Minibinder variants against NAD(P)H-dependent oxidoreductase subunit E

The target was NAD(P)H-dependent oxidoreductase subunit E from the Terrabacteria group, or possibly one domain of it.

Target sequence: MANHKEPTDKDILDAIENQPKISKITVLSSLLAISNKFHYIPKKAVEIVAKYNDKTVNDVWGVASFYTNFRFTPPGDITLDICWGPTCHILGSQKILKEVHGLLGINQEGETKDGKVTLRYSTCLGACSQGPVFAIDHKLFGKASLSKIKEKISDI

Starting binder: NLTETYVRRSREMIRALRRNDSERKIERLARIAENLQERLDNYLIRASRERSGDRRELRREMQMFAQTTQANDRAIRAYFRRRAAARQ

Predicted complex (target, then binder):
Amino acid sequence: MANHKEPTDKDILDAIENQPKISKITVLSSLLAISNKFHYIPKKAVEIVAKYNDKTVNDVWGVASFYTNFRFTPPGDITLDICWGPTCHILGSQKILKEVHGLLGINQEGETKDGKVTLRYSTCLGACSQGPVFAIDHKLFGKASLSKIKEKISDI
Amino acid sequence: NLTETYVRRSREMIRALRRNDSERKIERLARIAENLQERLDNYLIRASRERSGDRRELRREMQMFAQTTQANDRAIRAYFRRRAAARQ
């Protein structure tokens, strides 16, 4: 049975048109609006943004694929952010990240093979004094360790 | 540089929105930010098609641009929400 419902063309157009009137609607602003609402860029959204902004599909895809924060598949059930900022780096995030790669079975940002976890690197999560810092679905936790991360991922 | 100018002018607009400065001042700052946003959008379209530049620096600029655009959007929405409530 279906488990993920794709946004309709109307849903995507509504997201683009929900931008504030005094802002210029552009390719990037439209992609950001879509990403904020749906948490990824559906494939058909590239064509819709291109038509709306009177640009080519290649123009839009160039911007969309170049921006590292966009996703093109639905996100995993949870998002794990590992702080990689200078302070957290000093406090040991290198070791934590290596352990997390082993835990998740991936060696870079992205989704685990089962699609349950999205791993992201962040430059500052705003709690550096509590470092190393990580976040699960934007909720911050300090004093990161492999066991603490495993616990939070297992509960969710 | 265009990205830094956009960030700086956006911050001015956000401050004016939060202070509820005059409508004339806010409109002027928003128009300036809007013009910079459009110019940056066109720059990024061209830069993303050209595969020859320093892609890490371009990526960093795009992140600054995206973050600033989202901050502007939030500030603008909050401003109009407050004005709707106050004019009732």
């Amino acid at each position: 049975m279906a488990n993920h419902k794709e946004p309709t063309d109307k849903d995507i157009l509504d997201a683009i048109e929900n931008q504030p009137k005094i802002s210029k609607i552009t390719v990037l602003s439209s992609l950001l609006a879509i990403s904020n609402k749906f948490h990824y860029i559906p494939k058909k959204a590239v064509e819709i943004v291109a038509k709306y902004n009177d640009k080519t599909v290649n123009d839009v895809w160039g911007v969309a694929s170049f921006y590292t924060n966009f996703r093109f598949t639905p996100p995993g059930d949870i998002t794990l952010d590992i702080c990689w900022g200078p302070t957290c780096h000093i406090l040991g995030s290198q070791k934590i990240l290596k352990e997390v790669h082993g835990l998740l079975g991936i060696n870079q940002e992205g989704e685990t093979k089962d699609g349950k976890v999205t791993l992201r690197y962040s430059t500052c999560l705003g709690a550096c004094s509590q470092g190393p810092v990580f976040a699960i679905d934007h909720k911050l936790f300090g004093k990161a360790s492999l066991s603490k991360i495993k616990e939070k991922i297992s509960d969710i | 540089n265009l990205t830094e100018t956009y960030v700086r002018r956006s911050r001015e607009m956000i401050r004016a929105l939060r202070r509820n400065d005059s409508e004339r001042k806010i409109e002027r700052l928003a128009r300036i930010a809007e013009n910079l946003q459009e110019r940056l959008d066109n720059y990024l379209i061209r830069a993303s098609r050209e595969r020859s530049g320093d892609r890490r620096e371009l990526r960093r600029e795009m992140q600054m641009f995206a973050q600033t655009t989202q901050a502007n959007d939030r500030a603008i929405r909050a401003y109009f929400r407050r004005r709707a409530a106050a004019r009732q």

All structures and effects on binding described here came from computation, not from experiment.

1. D41Y, S48R and R77Y together gave a predicted loss against the starting binder, the first reference. In the reference, binder Asp41 hydrogen-bonded to target Thr26 and the backbone of Val27 and Leu28. Binder Ser48 lay against target Gly62 and Phe66, and binder Arg77 bonded to the backbone of target Asn18. The mutant could not be placed reliably on the target, so the loss could not be traced to one substitution.

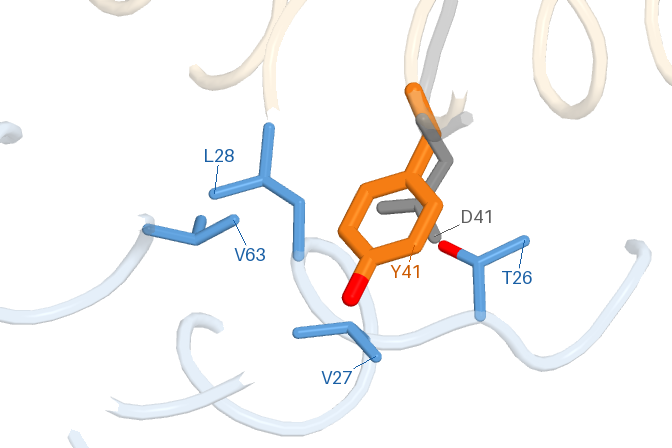
D41Y overlaid on the reference pose near target Thr26, Val27 and Leu28, with the old side chain gray, the new one orange and target residues blue. Dashes in these pictures mark polar contacts in a single prediction; the text goes by what most predictions agree on, which may be fewer bonds.

2. The predicted effect of E38Q, A66V and Q70V was strongly negative. Binder Glu38, on helix 2, had formed a salt bridge with target Lys24, while binder Ala66 and Gln70, on helix 3, touched target Leu32. No dependable structure of the complex emerged. Removing the charge may have mattered, as may adding valines, which suit helices poorly.

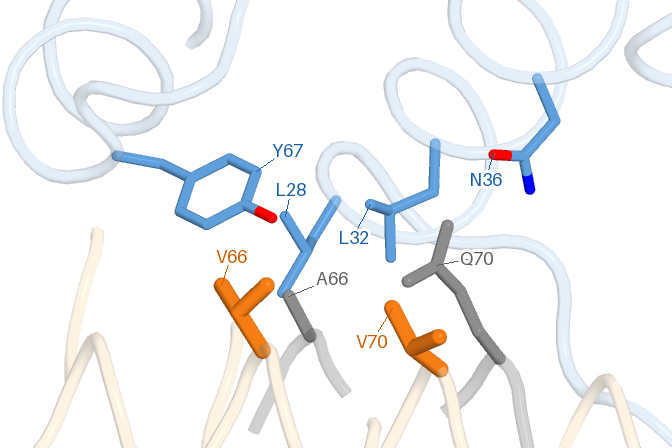
A66V and Q70V beside target Leu28, Leu32, Asn36 and Tyr67.

3. Q37Y, R49F and F80I were predicted to be very harmful. Binder Gln37 had bonded to the backbone of target Lys24, binder Arg49 had paired with target Asp59, and binder Phe80 had rested on target Ile22. Phenylalanine cannot keep the salt bridge to Asp59, but the mutant's placement was uncertain and any of the substitutions could have contributed.

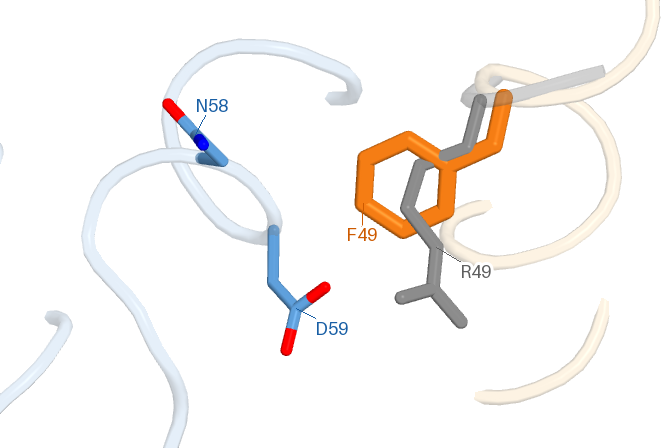
R49F overlaid on the reference pose near target Asn58 and Asp59.

4. L58V was predicted to be harmless but brought no gain, so the reference stayed. Leucine and valine at this helix 3 position both touched target Phe66, suggesting that the contact tolerates a shorter hydrophobic side chain.

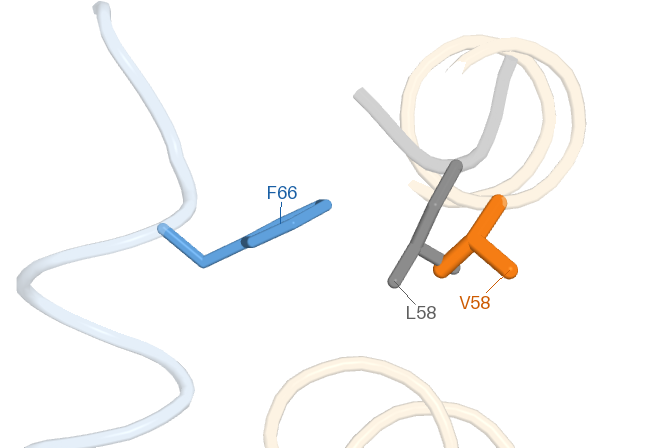
L58V beside target Phe66.

5. D41Q alone produced a large predicted loss. Binder Asp41, on helix 2, had hydrogen-bonded to the backbone of target Val27 and Leu28, and the mutant had no trustworthy binding pose. A short, charged carboxylate is well suited to accepting bonds from neighboring backbone NH groups, an arrangement that the longer, neutral glutamine probably could not reproduce.

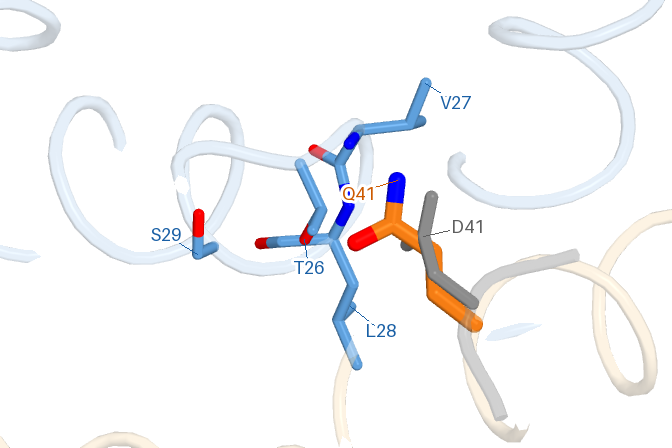
D41Q overlaid on the reference pose near target Thr26, Val27, Leu28 and Ser29.

6. For D41T, R55F and I76F, the predicted effect was strongly negative. Binder Arg55 had contacted target Phe66, and binder Ile76 had sat against target Pro20 and Ile22. The new contacts could not be established. Losing the binder's Asp41 carboxylate may have been enough, judging from mutant 5, although the phenylalanines were not tested separately.

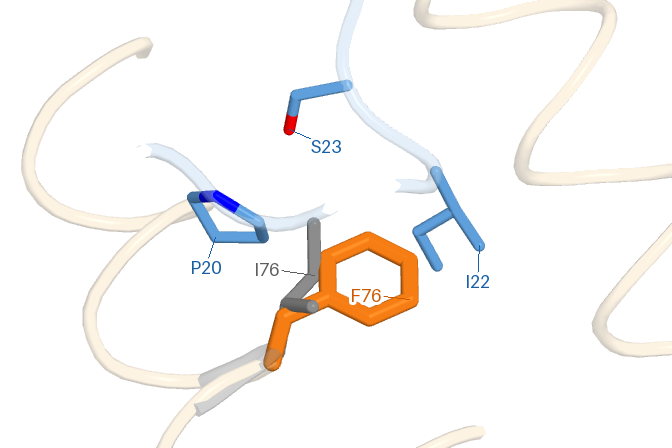
I76F overlaid on the reference pose near target Pro20, Ile22 and Ser23.

7. R55K, I76R and R77V led to a predicted loss. The mutant kept the positive charge near target Phe66, but put a charged group where binder Ile76 had met target Pro20 and Ile22. It also removed the arginine that bonded to the backbone of target Asn18. The modelled complex was too uncertain to show which change mattered.

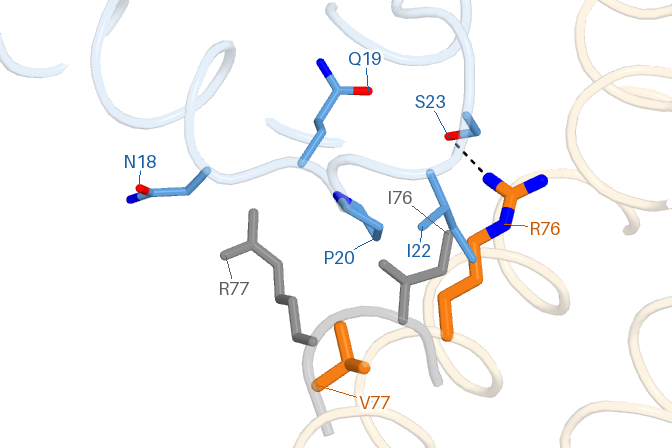
I76R and R77V beside target Asn18, Pro20 and Ile22.

8. I45K, R55I and R59F were predicted to be very harmful. Binder Ile45 had nestled among target Val27, Lys55, Asp59 and Val63, while binder Arg55 and Arg59 leaned on target Phe66. Partly burying a lysine by the target's valines could have been costly, though no reliable pose was available to confirm this.

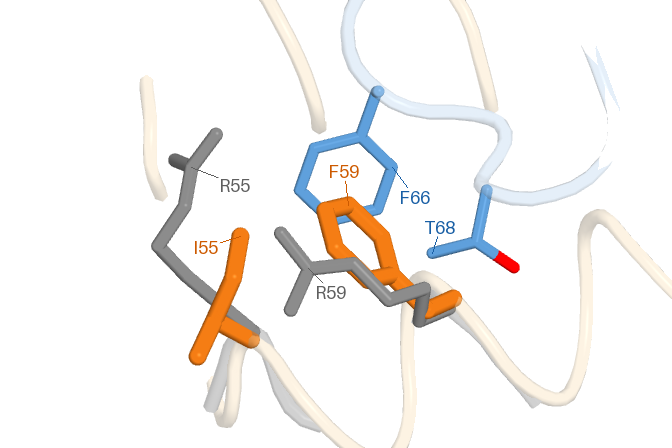
R59F and R55I overlaid on the reference pose near target Phe66 and Thr68.

9. S48I gave a large predicted gain and became the reference. On helix 2, serine had touched target Gly62 and Phe66. Isoleucine kept both contacts and reached target Val63, which also gained contact with binder Met62 and lost it with binder Ile45. The larger, nonpolar side chain probably covered this hydrophobic patch better, using the room left by the target's glycine.

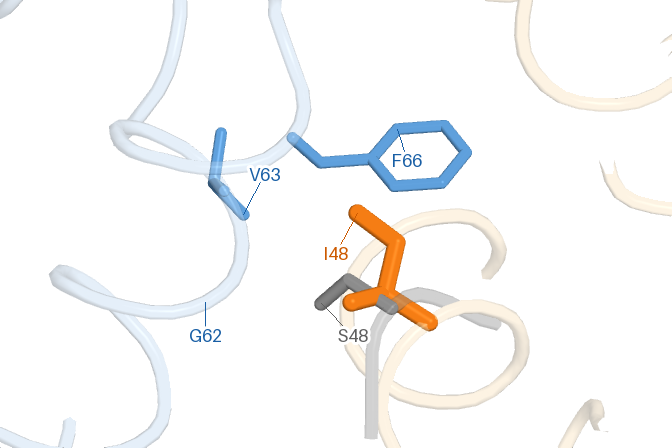
S48I beside target Gly62, Val63 and Phe66.

10. The predicted effect of A66F was positive, and it was carried forward with S48I. The binder's alanine had reached only target Leu32 and Tyr67, whereas phenylalanine also met Leu28, Asn69 and Phe70, apparently filling a largely hydrophobic hollow. Elsewhere, binder Leu44 came against target Val63 and Phe66, and the hydrogen bond to target Thr26 passed from binder Asp41 to Gln37.

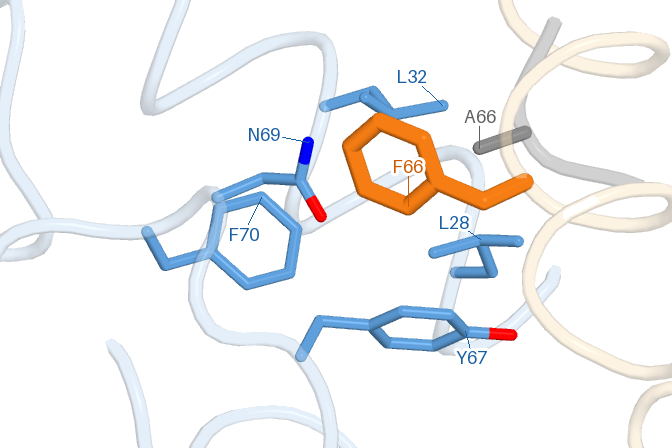
A66F beside target Leu28, Leu32, Tyr67, Asn69 and Phe70.

11. T69I had a neutral predicted effect and was not kept. Both side chains lay against target Leu28 and Leu32, so the more hydrophobic residue found no new partner. Binder Asp41 regained its bond to target Thr26 without evident benefit.

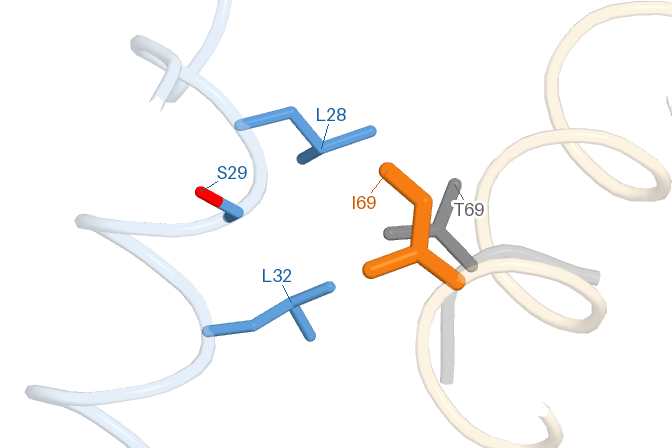
T69I beside target Leu28, Ser29 and Leu32.

12. Combining E34D, F66A and I76R resulted in a predicted loss. Back as alanine, binder residue 66 touched only target Tyr67, and binder Leu44 lost its contacts with target Val63, Phe66 and Tyr67. New hydrogen bonds ran from binder Asp34 to the backbone of target Lys24, and from binder Arg76 to target Ser23 and the Ile22 backbone. The lost packing probably outweighed them, consistent with mutant 10.

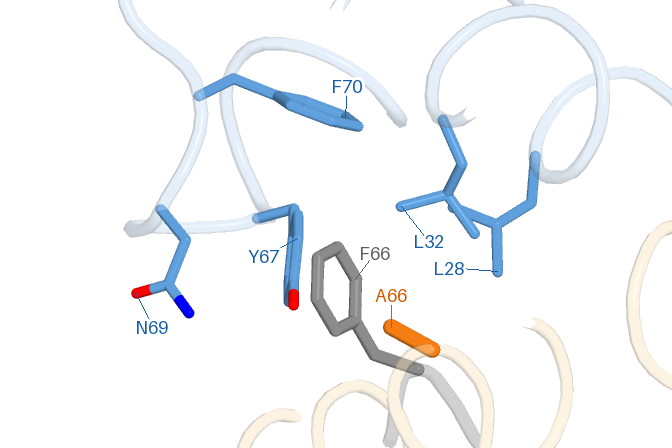
F66A beside target Leu28, Leu32, Tyr67, Asn69 and Phe70.

13. Q37V, D41L and L44V had a strongly negative predicted effect. The binder lost the polar side chains that had bonded to target Thr26 and the backbone of Val27 and Leu28. Its Leu44, which had lain on target Val63, Phe66 and Tyr67, was also shortened. The mutant's position on the target was unresolved, but the missing aspartate was again a likely cause.

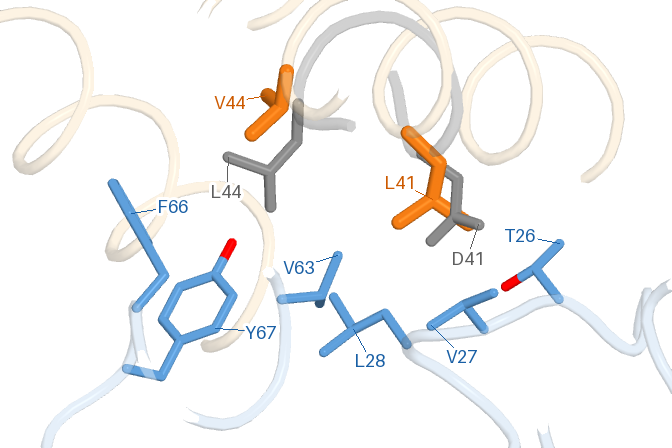
D41L and L44V overlaid on the reference pose near target Thr26, Val27, Leu28, Val63, Phe66 and Tyr67.

14. D41W on its own was predicted to be very harmful. No credible complex was obtained. Tryptophan cannot replace aspartate as an acceptor for the backbone of target Val27 and Leu28, and it may also have been too bulky for the site.

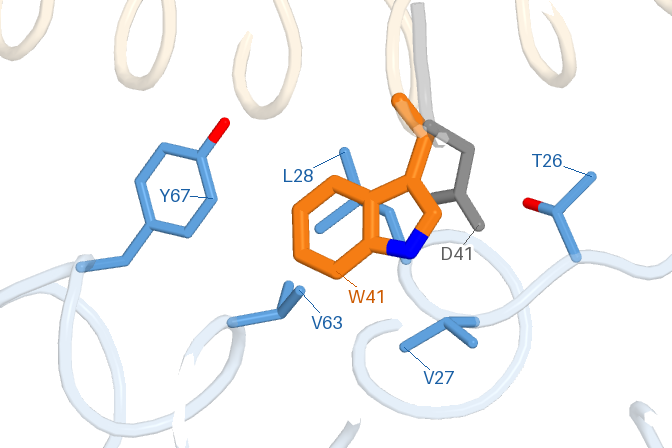
D41W overlaid on the reference pose near target Thr26, Val27, Leu28, Val63 and Tyr67.

15. E34N, Q37A and R55M brought a predicted gain, and all were kept. Like the glutamate before it, binder Asn34 touched target Ser23 and Lys24, but it also hydrogen-bonded to the backbone of Ile22 and Lys24. Binder Ala37 gave up the bond to target Thr26, and binder residue 55 only grazed target Phe66 before and after. Asparagine can both donate and accept hydrogen bonds, which may suit this target loop, but its contribution was not isolated.

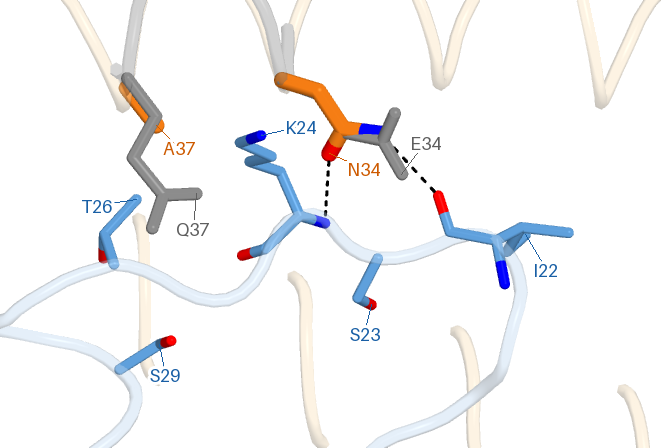
E34N and Q37A beside target Ile22, Ser23, Lys24 and Thr26.

Mutant 15 was the best design overall. It carried E34N, Q37A, S48I, R55M and A66F, for a large predicted gain over the starting binder.

Final binder: NLTETYVRRSREMIRALRRNDSERKIERLARIANNLAERLDNYLIRAIRERSGDMRELRREMQMFFQTTQANDRAIRAYFRRRAAARQ

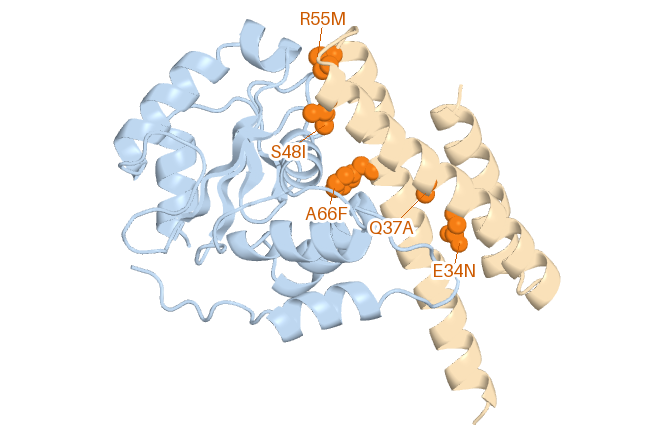
The final complex, with the target pale blue, the binder pale orange and the side chains that differ from the start shown as orange spheres.

Against this target, the predictions favored a polar anchor next to well-filled hydrophobic patches. The anchor was binder Asp41, bonded to the backbone of target Val27 and Leu28. The clearest packing preferences were isoleucine at binder position 48, over target Gly62 and Phe66, and phenylalanine at binder position 66, among target Leu28, Leu32, Tyr67 and Phe70. Binder Leu44, Ile45 and Met62 extended this nonpolar face. Support was weaker for binder Asn34 on the target's Ile22 to Lys24 loop, binder Arg49 opposite target Asp59, and binder Ile76 on target Pro20 and Ile22, since these changed only in combinations.

Above all, the predictions disfavored replacing binder Asp41, as every mutant lacking it fared worse. They also disfavored the small serine and alanine at binder positions 48 and 66 and, less certainly, positive charges at 45 and 76. Conservative substitutions at binder positions 58 and 69 made little predicted difference.